The binder covers a mixed surface on its target: an exposed strand edge, a neighboring helix rich in acidic residues, and a second, greasier helix close to the end of the chain. The target is a DUF982 domain-containing protein from Rhizobiaceae, and the binder is a nanobody. Every structure here is computed, and every effect reported rests on an interface score from a structure prediction model, not on a measurement.

Target sequence: MHIPDVPWSIAVSVRLQNGSEHIFHGPYDALDFLENEWPLRHGQKYHRAIRSCRAALNKMTPLAIAREDFIAACLEAGMPAKAMPPVFYTGTAGARSTR

Starting nanobody sequence: QVKLEESGGGSVQAGGSLRLSCAASGHTDRISSMGWFRQVPGKEREGVARIDSRLGQPWYADSVRDRFTISQDNAKNTVYLQMNSLKLEDTAIYYCTLVRPRRRYSGTEELVWGQGTQVTVSS

Backbone model:
């Protein structure tokens, strides 16, 4: 397991279908969720998010594009998602979010 | 599971003070931070104050800096928000929040919300 995630400067908060709210700090964790825990494995935005998160991890696409594509995929799947400024969870997360 | 119980809300005249409390119960051995958001109806929730559980380092929104003080009692897994010099603009529903790791070794975190407590400031 590599610490390859270059975190998003602004994380994404997602309300999952079971009602719990989770904070995603970068494309690595987002991709893990898309590939292993996604409620419906179809849809244009879903496939785009997988591609852009992979591309961002390979430095082929800007991190912000992957973040926006992840948000769009969440919304397509009926999971409200939005940018979550680091000040709302800064305890330990502030050290990871400065880049 | 972790549950948050808020108390201390209510009505007060401008210039007055209130103290909010929030106690966490359940699995509390992995708390990263606790804090407060507020929401005016029709607007987005905004952060007010947050405290790092390990270091006790507070953070404040600019709009409340020097008027509000966040503190914690780790023995009780409780966070407090002392709100002084209250203004009409501080009227909102105040939500306690708690951030914890979703899993060991995961970068993903869980954000837990309390039920909210009304604070009303009148002139």
């Amino acid at each position: 397991m590599h610490i390859p995630d270059v975190p998003w400067s602004i994380a994404v908060s997602v309300r999952l279908q079971n009602g719990s709210e989770h904070i995603f700090h970068g494309p690595y964790d987002a991709l893990d969720f898309l590939e292993n825990e996604w409620p419906l494995r179809h849809g244009q935005k879903y496939h785009r998010a997988i591609r852009s998160c992979r591309a961002a991890l390979n430095k082929m696409t800007p991190l912000a594009i992957a973040r926006e594509d992840f948000i769009a995929a969440c919304l397509e799947a009926g999971m409200p998602a939005k940018a979550m400024p680091p000040v709302f969870y800064t305890g330990t997360a502030g050290a990871r979010s400065t880049r | 599971q972790v549950k948050l119980e808020e108390s201390g809300g209510g009505s007060v005249q401008a210039g007055g003070s209130l103290r909010l409390s929030c106690a966490a119960s359940g699995h509390t051995d992995r708390i990263s931070s606790m804090g407060w958001f507020r929401q005016v109806p029709g607007k987005e929730r905004e952060g007010v104050a947050r405290i790092d559980s390990r270091l006790g380092q507070p953070w404040y929104a600019d709009s409340v800096r020097d008027r509000f003080t966040i503190s914690q009692d780790n023995a009780k897994n409780t966070v407090y928000l002392q709100m002084n010099s209250l203004k009409l603009e501080d009227t909102a529903i105040y939500y306690c929040t708690l951030v914890r790791p979703r899993r060991r070794y995961s970068g993903t975190e869980e954000l837990v919300w309390g039920q909210g407590t009304q604070v009303t400031v009148s002139s």

Residues are numbered sequentially along each chain, not by an antibody scheme.

In the starting model, the nanobody's CDR3 does most of the work. Its E109 and L111 pair backbone to backbone with the target's I23 and E21, and E109 also hydrogen-bonds to the target's H25. Binder residues R102 and R103 form salt bridges with the target's E37, on the acidic helix that also carries D29 and D32. On the other side, R50 and W59 from CDR2 and F37 from the framework rest against the target's V87, F88 and Y89. One blemish is the binder's R45, which sits close to the target's R15, a like charge.

### L111P

My guess is that L111P weakens binding, and by a large margin. L111 is in CDR3, where its backbone pairs with the target's E21 and its side chain packs against E21 and I23. With proline, the model no longer settles on a confident placement. Proline is poorly suited to backbone hydrogen bonding, which probably costs the strand pairing. The parent sequence stays as it was.

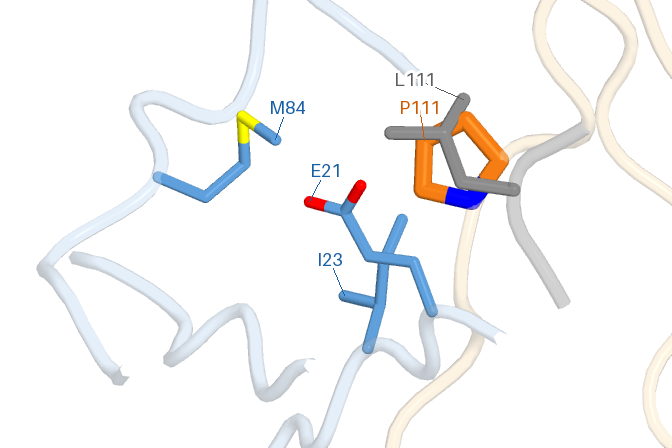
L111P laid onto the earlier pose, with the old side chain gray, the new one orange, and the target's E21, I23 and M84 blue. These views use one predicted model apiece and draw its polar contacts as dashes; the text counts only contacts that most of the models share.

### G107V

One would expect the G107V variant, compared with the parent sequence, to bind the target much more weakly. G107 lies in CDR3 and only grazes the target's I23, H25 and D29. Once valine replaces it, no reliable pose emerges. An apolar side chain has little to offer the charged D29, which may be part of the reason. The change is dropped.

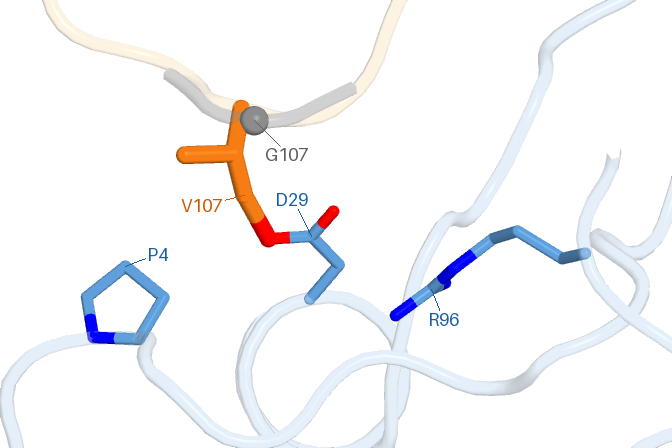
G107V in close-up, with the target's P4, D29 and R96.

### E109I

Here's my read on E109I: probably a large loss in affinity. In the parent sequence, CDR3 residue E109 pairs through its backbone with the target's I23 and hydrogen-bonds to H25. The isoleucine version yields no dependable pose, so its contacts can't be compared. Isoleucine can't replace the acidic group beside H25, and that is the likeliest cost. The parent sequence is unchanged.

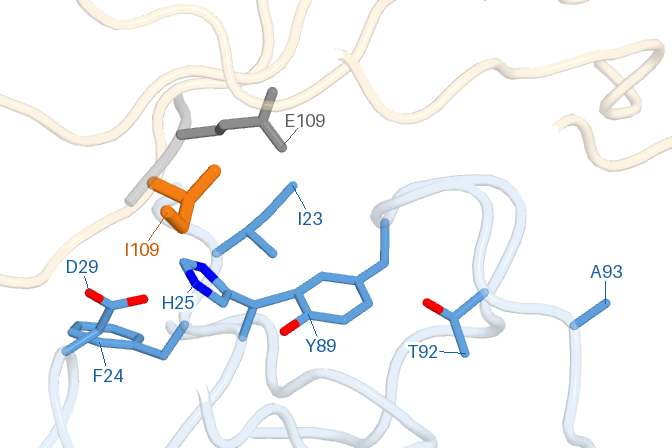
E109I in close-up, with the target's I23, F24, H25, D29, Y89, T92 and A93.

### L111H

With L111H in place, the target is predicted to be engaged far worse than by the parent sequence. This is again the CDR3 leucine that pairs with the target's E21 and packs on E21 and I23. The histidine variant has no trustworthy pose either. Histidine is more polar than leucine, a poorer match for I23, which may explain the drop. L111 is retained.

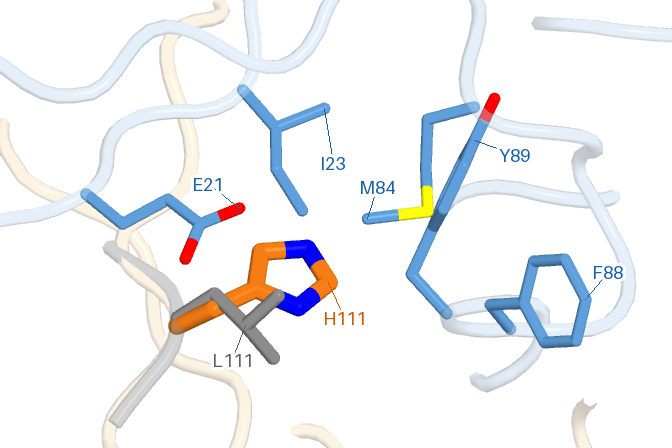
L111H laid onto the earlier pose, with the target's E21, I23, M84, F88 and Y89.

### R103L

My guess is that R103L weakens binding severely. R103, in CDR3, forms a salt bridge with the target's E37. Leucine carries no charge and can't make that bridge, and the model loses confidence in how the two proteins meet. Giving up a positive charge beside an acidic helix is a plausible cause. The arginine stays.

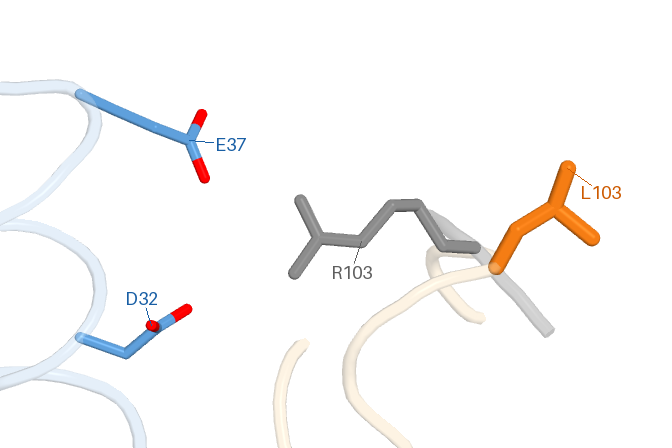
R103L in close-up, with the target's D32 and E37.

### V99F

One would expect the V99F variant, compared with the parent sequence, to bind the target about as tightly. V99, in CDR3, packs on the target's Y89. Phenylalanine packs on I23 and F88 instead, and the whole pose shifts. The backbone of the binder's T108 gains a hydrogen bond to D29, while R50 gives up its packing on Y89. Both side chains are apolar, so one set of greasy contacts seems to stand in for another. With no clear gain, V99 is kept.

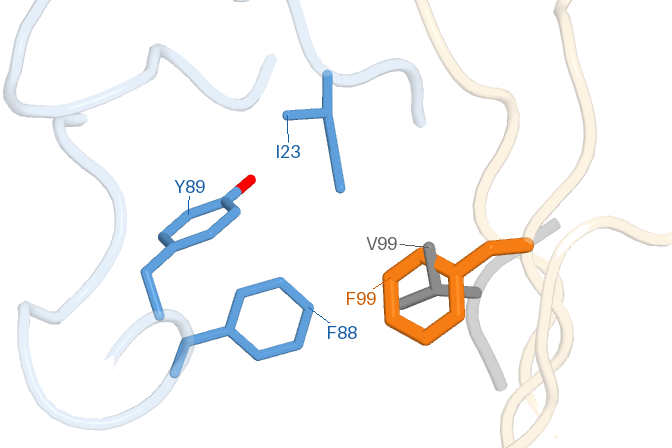
V99F in close-up, with the target's I23, F88 and Y89.

### D52G

Here's my read on D52G: probably a large loss in affinity. D52 is in CDR2 and makes only light contact with the target's G91 and T92, yet the glycine variant has no confident pose. So few contacts don't account for so large an effect. Glycine's extra flexibility may loosen the loop, but that is only an inference. The parent sequence stands.

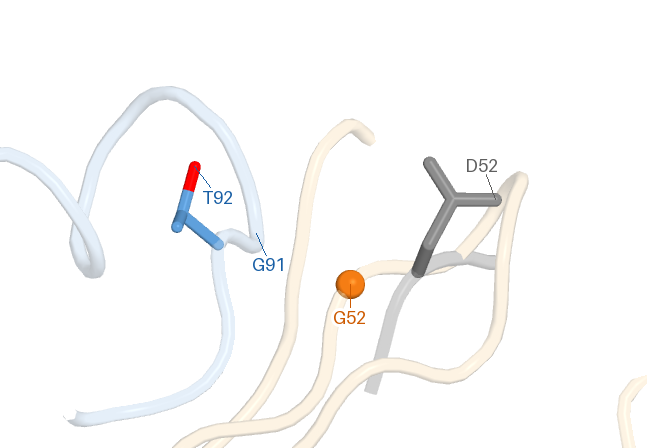
D52G in close-up, with the target's G91 and T92.

### G107R

With G107R in place, the target is predicted to be engaged better than by the parent sequence. The CDR3 glycine brushed past I23, H25 and D29. The arginine packs on the target's D5 and forms a salt bridge with it, and its backbone hydrogen-bonds to D29. A positive charge among acidic residues is the natural explanation. This change is carried forward, so the parent sequence now has R107.

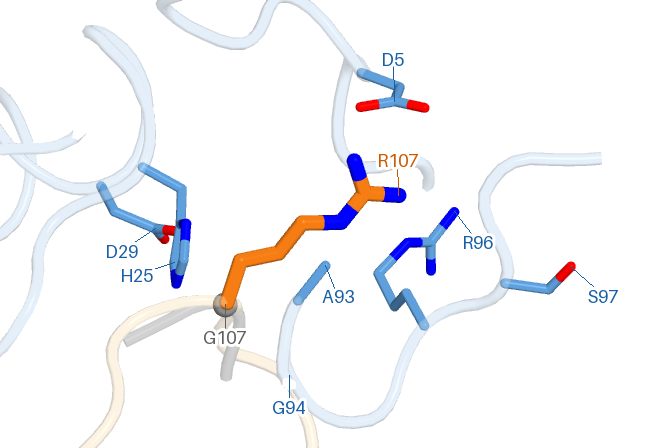
G107R in close-up, with the target's D5, H25, D29, A93, G94, R96 and S97.

### S33P

My guess is that S33P weakens binding by a wide margin. S33 belongs to CDR1 and lies lightly against the target's Y89 and T90. With proline there, the model finds no placement it trusts. Proline is rigid and lacks serine's hydroxyl, so it may disturb the loop, though the slight original contacts don't show this directly. The serine remains.

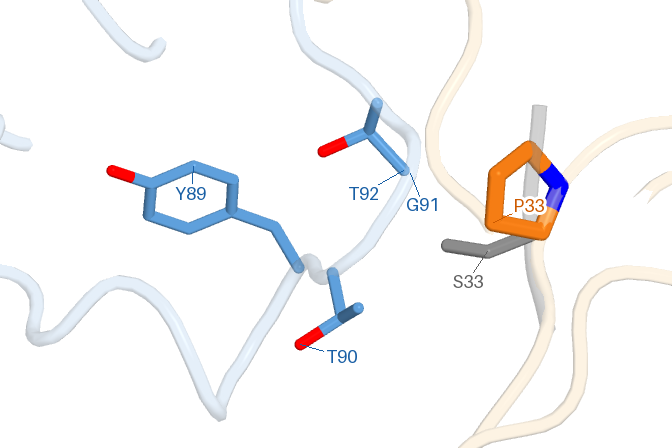
S33P laid onto the earlier pose, with the target's Y89, T90, G91 and T92.

### S33K

One would expect the S33K variant, compared with the parent sequence, to bind the target much more weakly. At this CDR1 position, lysine actually gains contacts: its side chain hydrogen-bonds to the backbone of the target's F88 and packs on F88. However, the pose shifts and the binder's W59 loses its own packing on F88. A long, charged side chain may crowd this apolar patch, but the contacts alone don't explain so large a drop. S33 is kept.

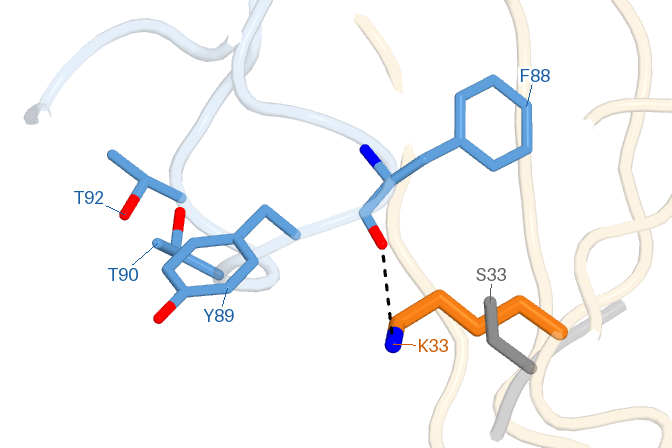
S33K in close-up, with the target's F88, Y89, T90 and T92.

### R50K

Here's my read on R50K: probably a large loss in affinity. CDR2 residue R50 hydrogen-bonds through its side chain to the backbone of the target's F88 and packs on F88 and Y89. Lysine still packs on F88, but its hydrogen bond moves to the backbone of Y89 and the pose shifts. The positive charge is preserved, so charge alone isn't enough; arginine's larger polar group may matter. R50 stays.

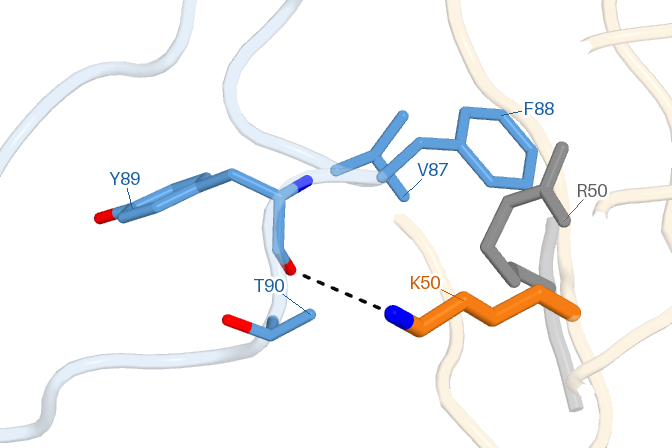
R50K in close-up, with the target's V87, F88, Y89 and T90.

### S106W

With S106W in place, the target is predicted to be engaged worse than by the parent sequence. S106, in CDR3, only skims the target's D29. Tryptophan finds no lasting contact of its own, and the binder's R103 loses its salt bridge with E37. The bulk of the new side chain probably disturbs its neighbors without repaying the cost. The parent sequence is unaltered.

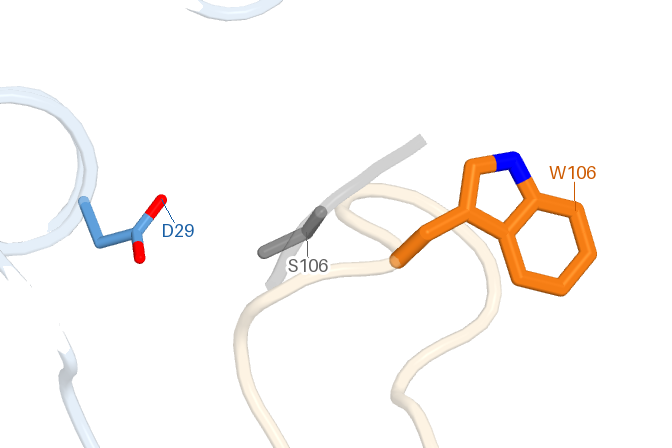
S106W in close-up, with the target's D29.

### E109N

My guess is that E109N weakens binding dramatically. The contacts look healthy: asparagine keeps the backbone pairing with the target's I23 and the hydrogen bond to H25, and adds packing on I23. They don't explain the result. What is missing is glutamate's negative charge, which may matter beside H25. The glutamate is retained.

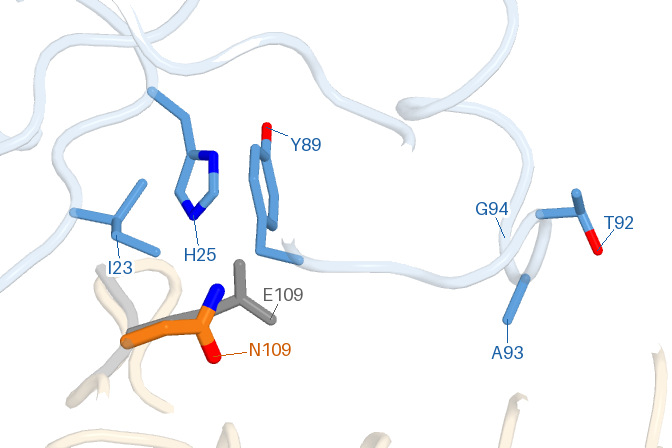
E109N in close-up, with the target's I23, H25, Y89, T92, A93 and G94.

### L111H, with R107 present

One would expect the L111H variant, compared with the parent sequence, to bind the target much more weakly. This is the same change as before, now made alongside R107. L111 still pairs with the target's E21 and packs on E21 and I23, and histidine again leaves the model without a confident pose. A polar ring in place of an apolar side chain remains the simplest suspect. Leucine stays.

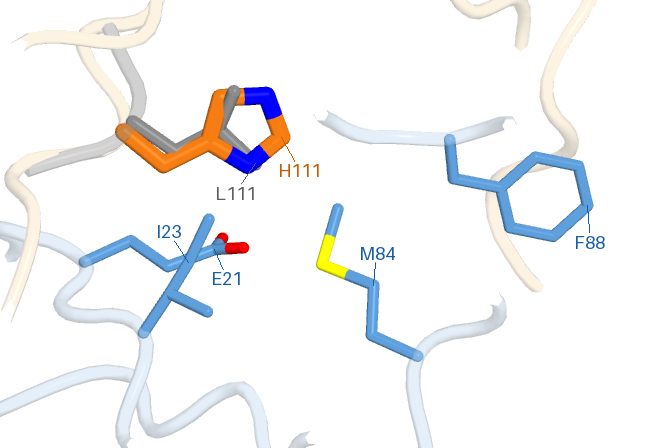
L111H in close-up, with the target's E21, I23, M84 and F88.

### T108R

Here's my read on T108R: probably a gain in affinity. The CDR3 threonine packs on the target's F24, with a backbone hydrogen bond to D29. Arginine keeps both and adds a hydrogen bond to H22, salt bridges with D32 and E37, and packing on H22, D29 and F33. In exchange, the binder's W59 loses packing on F88 and R102 loses its hydrogen bond to H22. A long, positive side chain suits this acidic helix. The parent sequence now carries both R107 and R108.

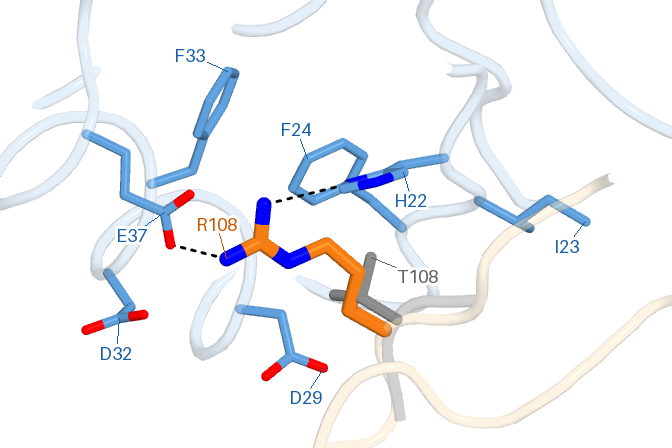
T108R in close-up, with the target's H22, I23, F24, D29, D32, F33 and E37.

### R102Y

With R102Y in place, the target is predicted to be engaged better than by the parent sequence. R102, in CDR3, packs on the target's H22 and forms a salt bridge with E37. Tyrosine keeps the packing and gives up the bridge. Elsewhere, R107 packs on D5 while R108 loses its packing on F33. With other arginines nearby, swapping one for an aromatic residue may ease repulsion between like charges. Y102 joins R107 and R108 in the parent sequence.

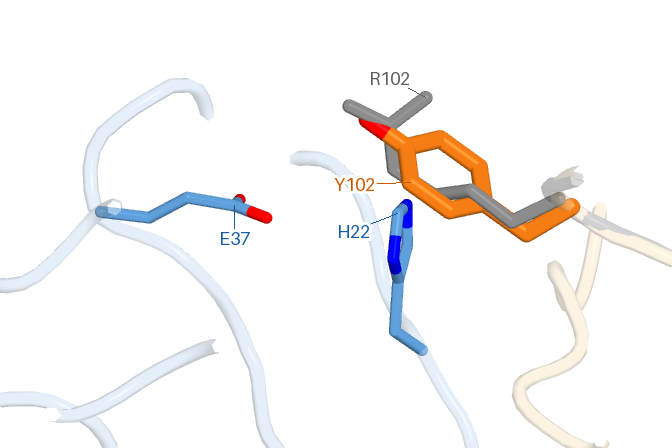
R102Y in close-up, with the target's H22 and E37.

### E109I, with Y102, R107 and R108 present

My guess is that E109I weakens binding by a large margin. This time there are contacts to read. Isoleucine keeps the backbone pairing with the target's I23 and packs on I23 and Y89, but loses the hydrogen bond and packing at H25. The binder's Y102 gains a hydrogen bond to E37 and Y105 packs on M1, while W59, V99 and L111 each lose some packing. Greasy contact doesn't seem to make up for the missing acid. E109 is kept.

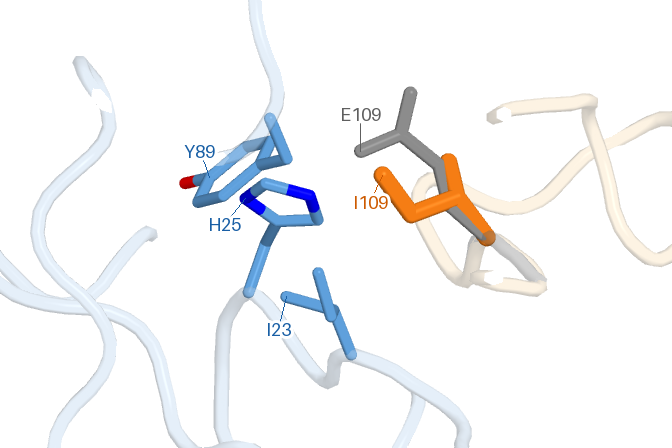
E109I in close-up, with the target's I23, H25 and Y89.

### D52Y

One would expect the D52Y variant, compared with the parent sequence, to bind the target about as tightly. The CDR2 aspartate only touches the edge of the target's T90 and G91. Tyrosine's side chain reaches the backbone of V87 with a hydrogen bond, but S33 and R50 lose theirs to the backbones of Y89 and F88, and R50 no longer packs on Y89. The new polar contact seems to be offset by those lost. D52 stays.

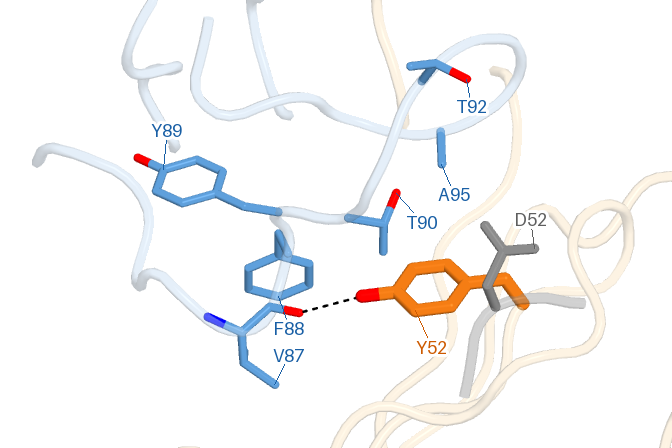
D52Y in close-up, with the target's V87, F88, Y89, T90, T92 and A95.

### D52S

Here's my read on D52S: probably no real difference. Serine, like the aspartate, has only glancing contact with the target, at T90, G91 and T92. The binder's R107 loses packing on D5. Exchanging one small polar residue for another at the rim is a mild change, which fits the flat result. The parent sequence is kept.

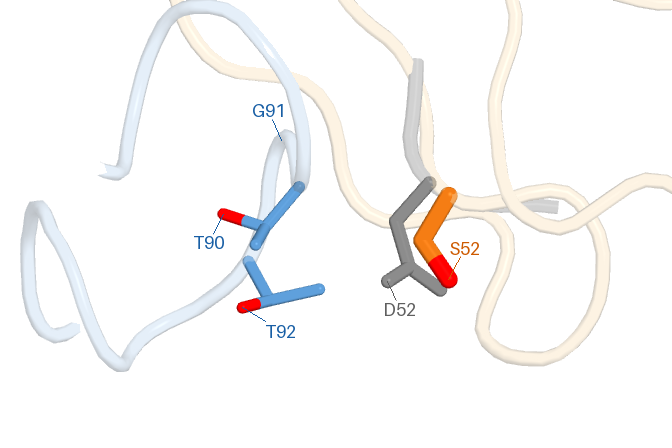
D52S in close-up, with the target's T90, G91 and T92.

### The final design

The best design combines R102Y, G107R and T108R, and is predicted to bind far better than the starting nanobody. In its model, R107 bridges to the target's D5, R108 to E37, and R103 to both D32 and E37, while Y102 packs on H22.

Final nanobody sequence: QVKLEESGGGSVQAGGSLRLSCAASGHTDRISSMGWFRQVPGKEREGVARIDSRLGQPWYADSVRDRFTISQDNAKNTVYLQMNSLKLEDTAIYYCTLVRPYRRYSRREELVWGQGTQVTVSS

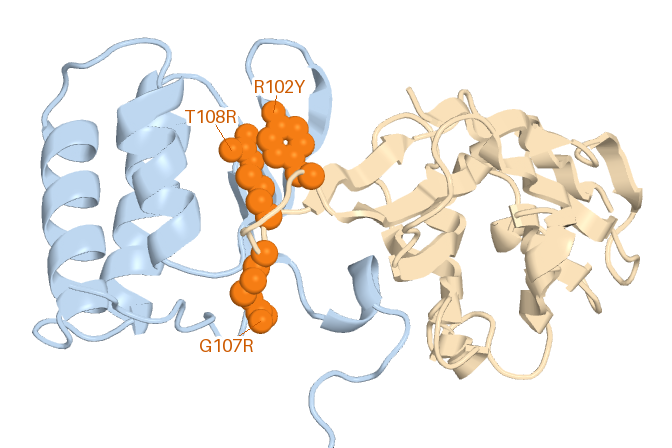
The whole final complex, with the target pale blue, the binder pale orange, and the side chains that differ from the start as orange spheres.

### What this target wants from a binder

The predictions favor a CDR3 that holds the target's strand edge and presents positive charge to its acidic residues. At 107 and 108, arginine is favored, facing D5, D29, D32 and E37; valine at 107 did poorly. Arginine at 103 also looks important, since leucine there was costly. More arginine isn't always better, though: at 102, tyrosine on H22 was preferred once R107 and R108 were present, and it wasn't tested without them.

Along the strand, keep glutamate at 109 and leucine at 111. Isoleucine and asparagine both failed at 109, even when the backbone pairing survived, which points to the acid near H25. Proline and histidine both failed at 111, where an apolar side chain that permits backbone pairing seems to be needed.

Against the second helix, the predictions favor arginine at 50, which lysine couldn't replace, and small, polar serine at 33, where proline and lysine both fared badly. Position 99 accepts valine or phenylalanine, so apolar character seems to suffice. Position 52 tolerates serine and tyrosine; glycine did badly there, but in the starting background, so that comparison is less direct. Avoid bulk at 106, where tryptophan cost affinity in the predictions without gaining a steady contact. F37, W59, E110 and W113 also touch the target, but none was varied, so their importance remains open.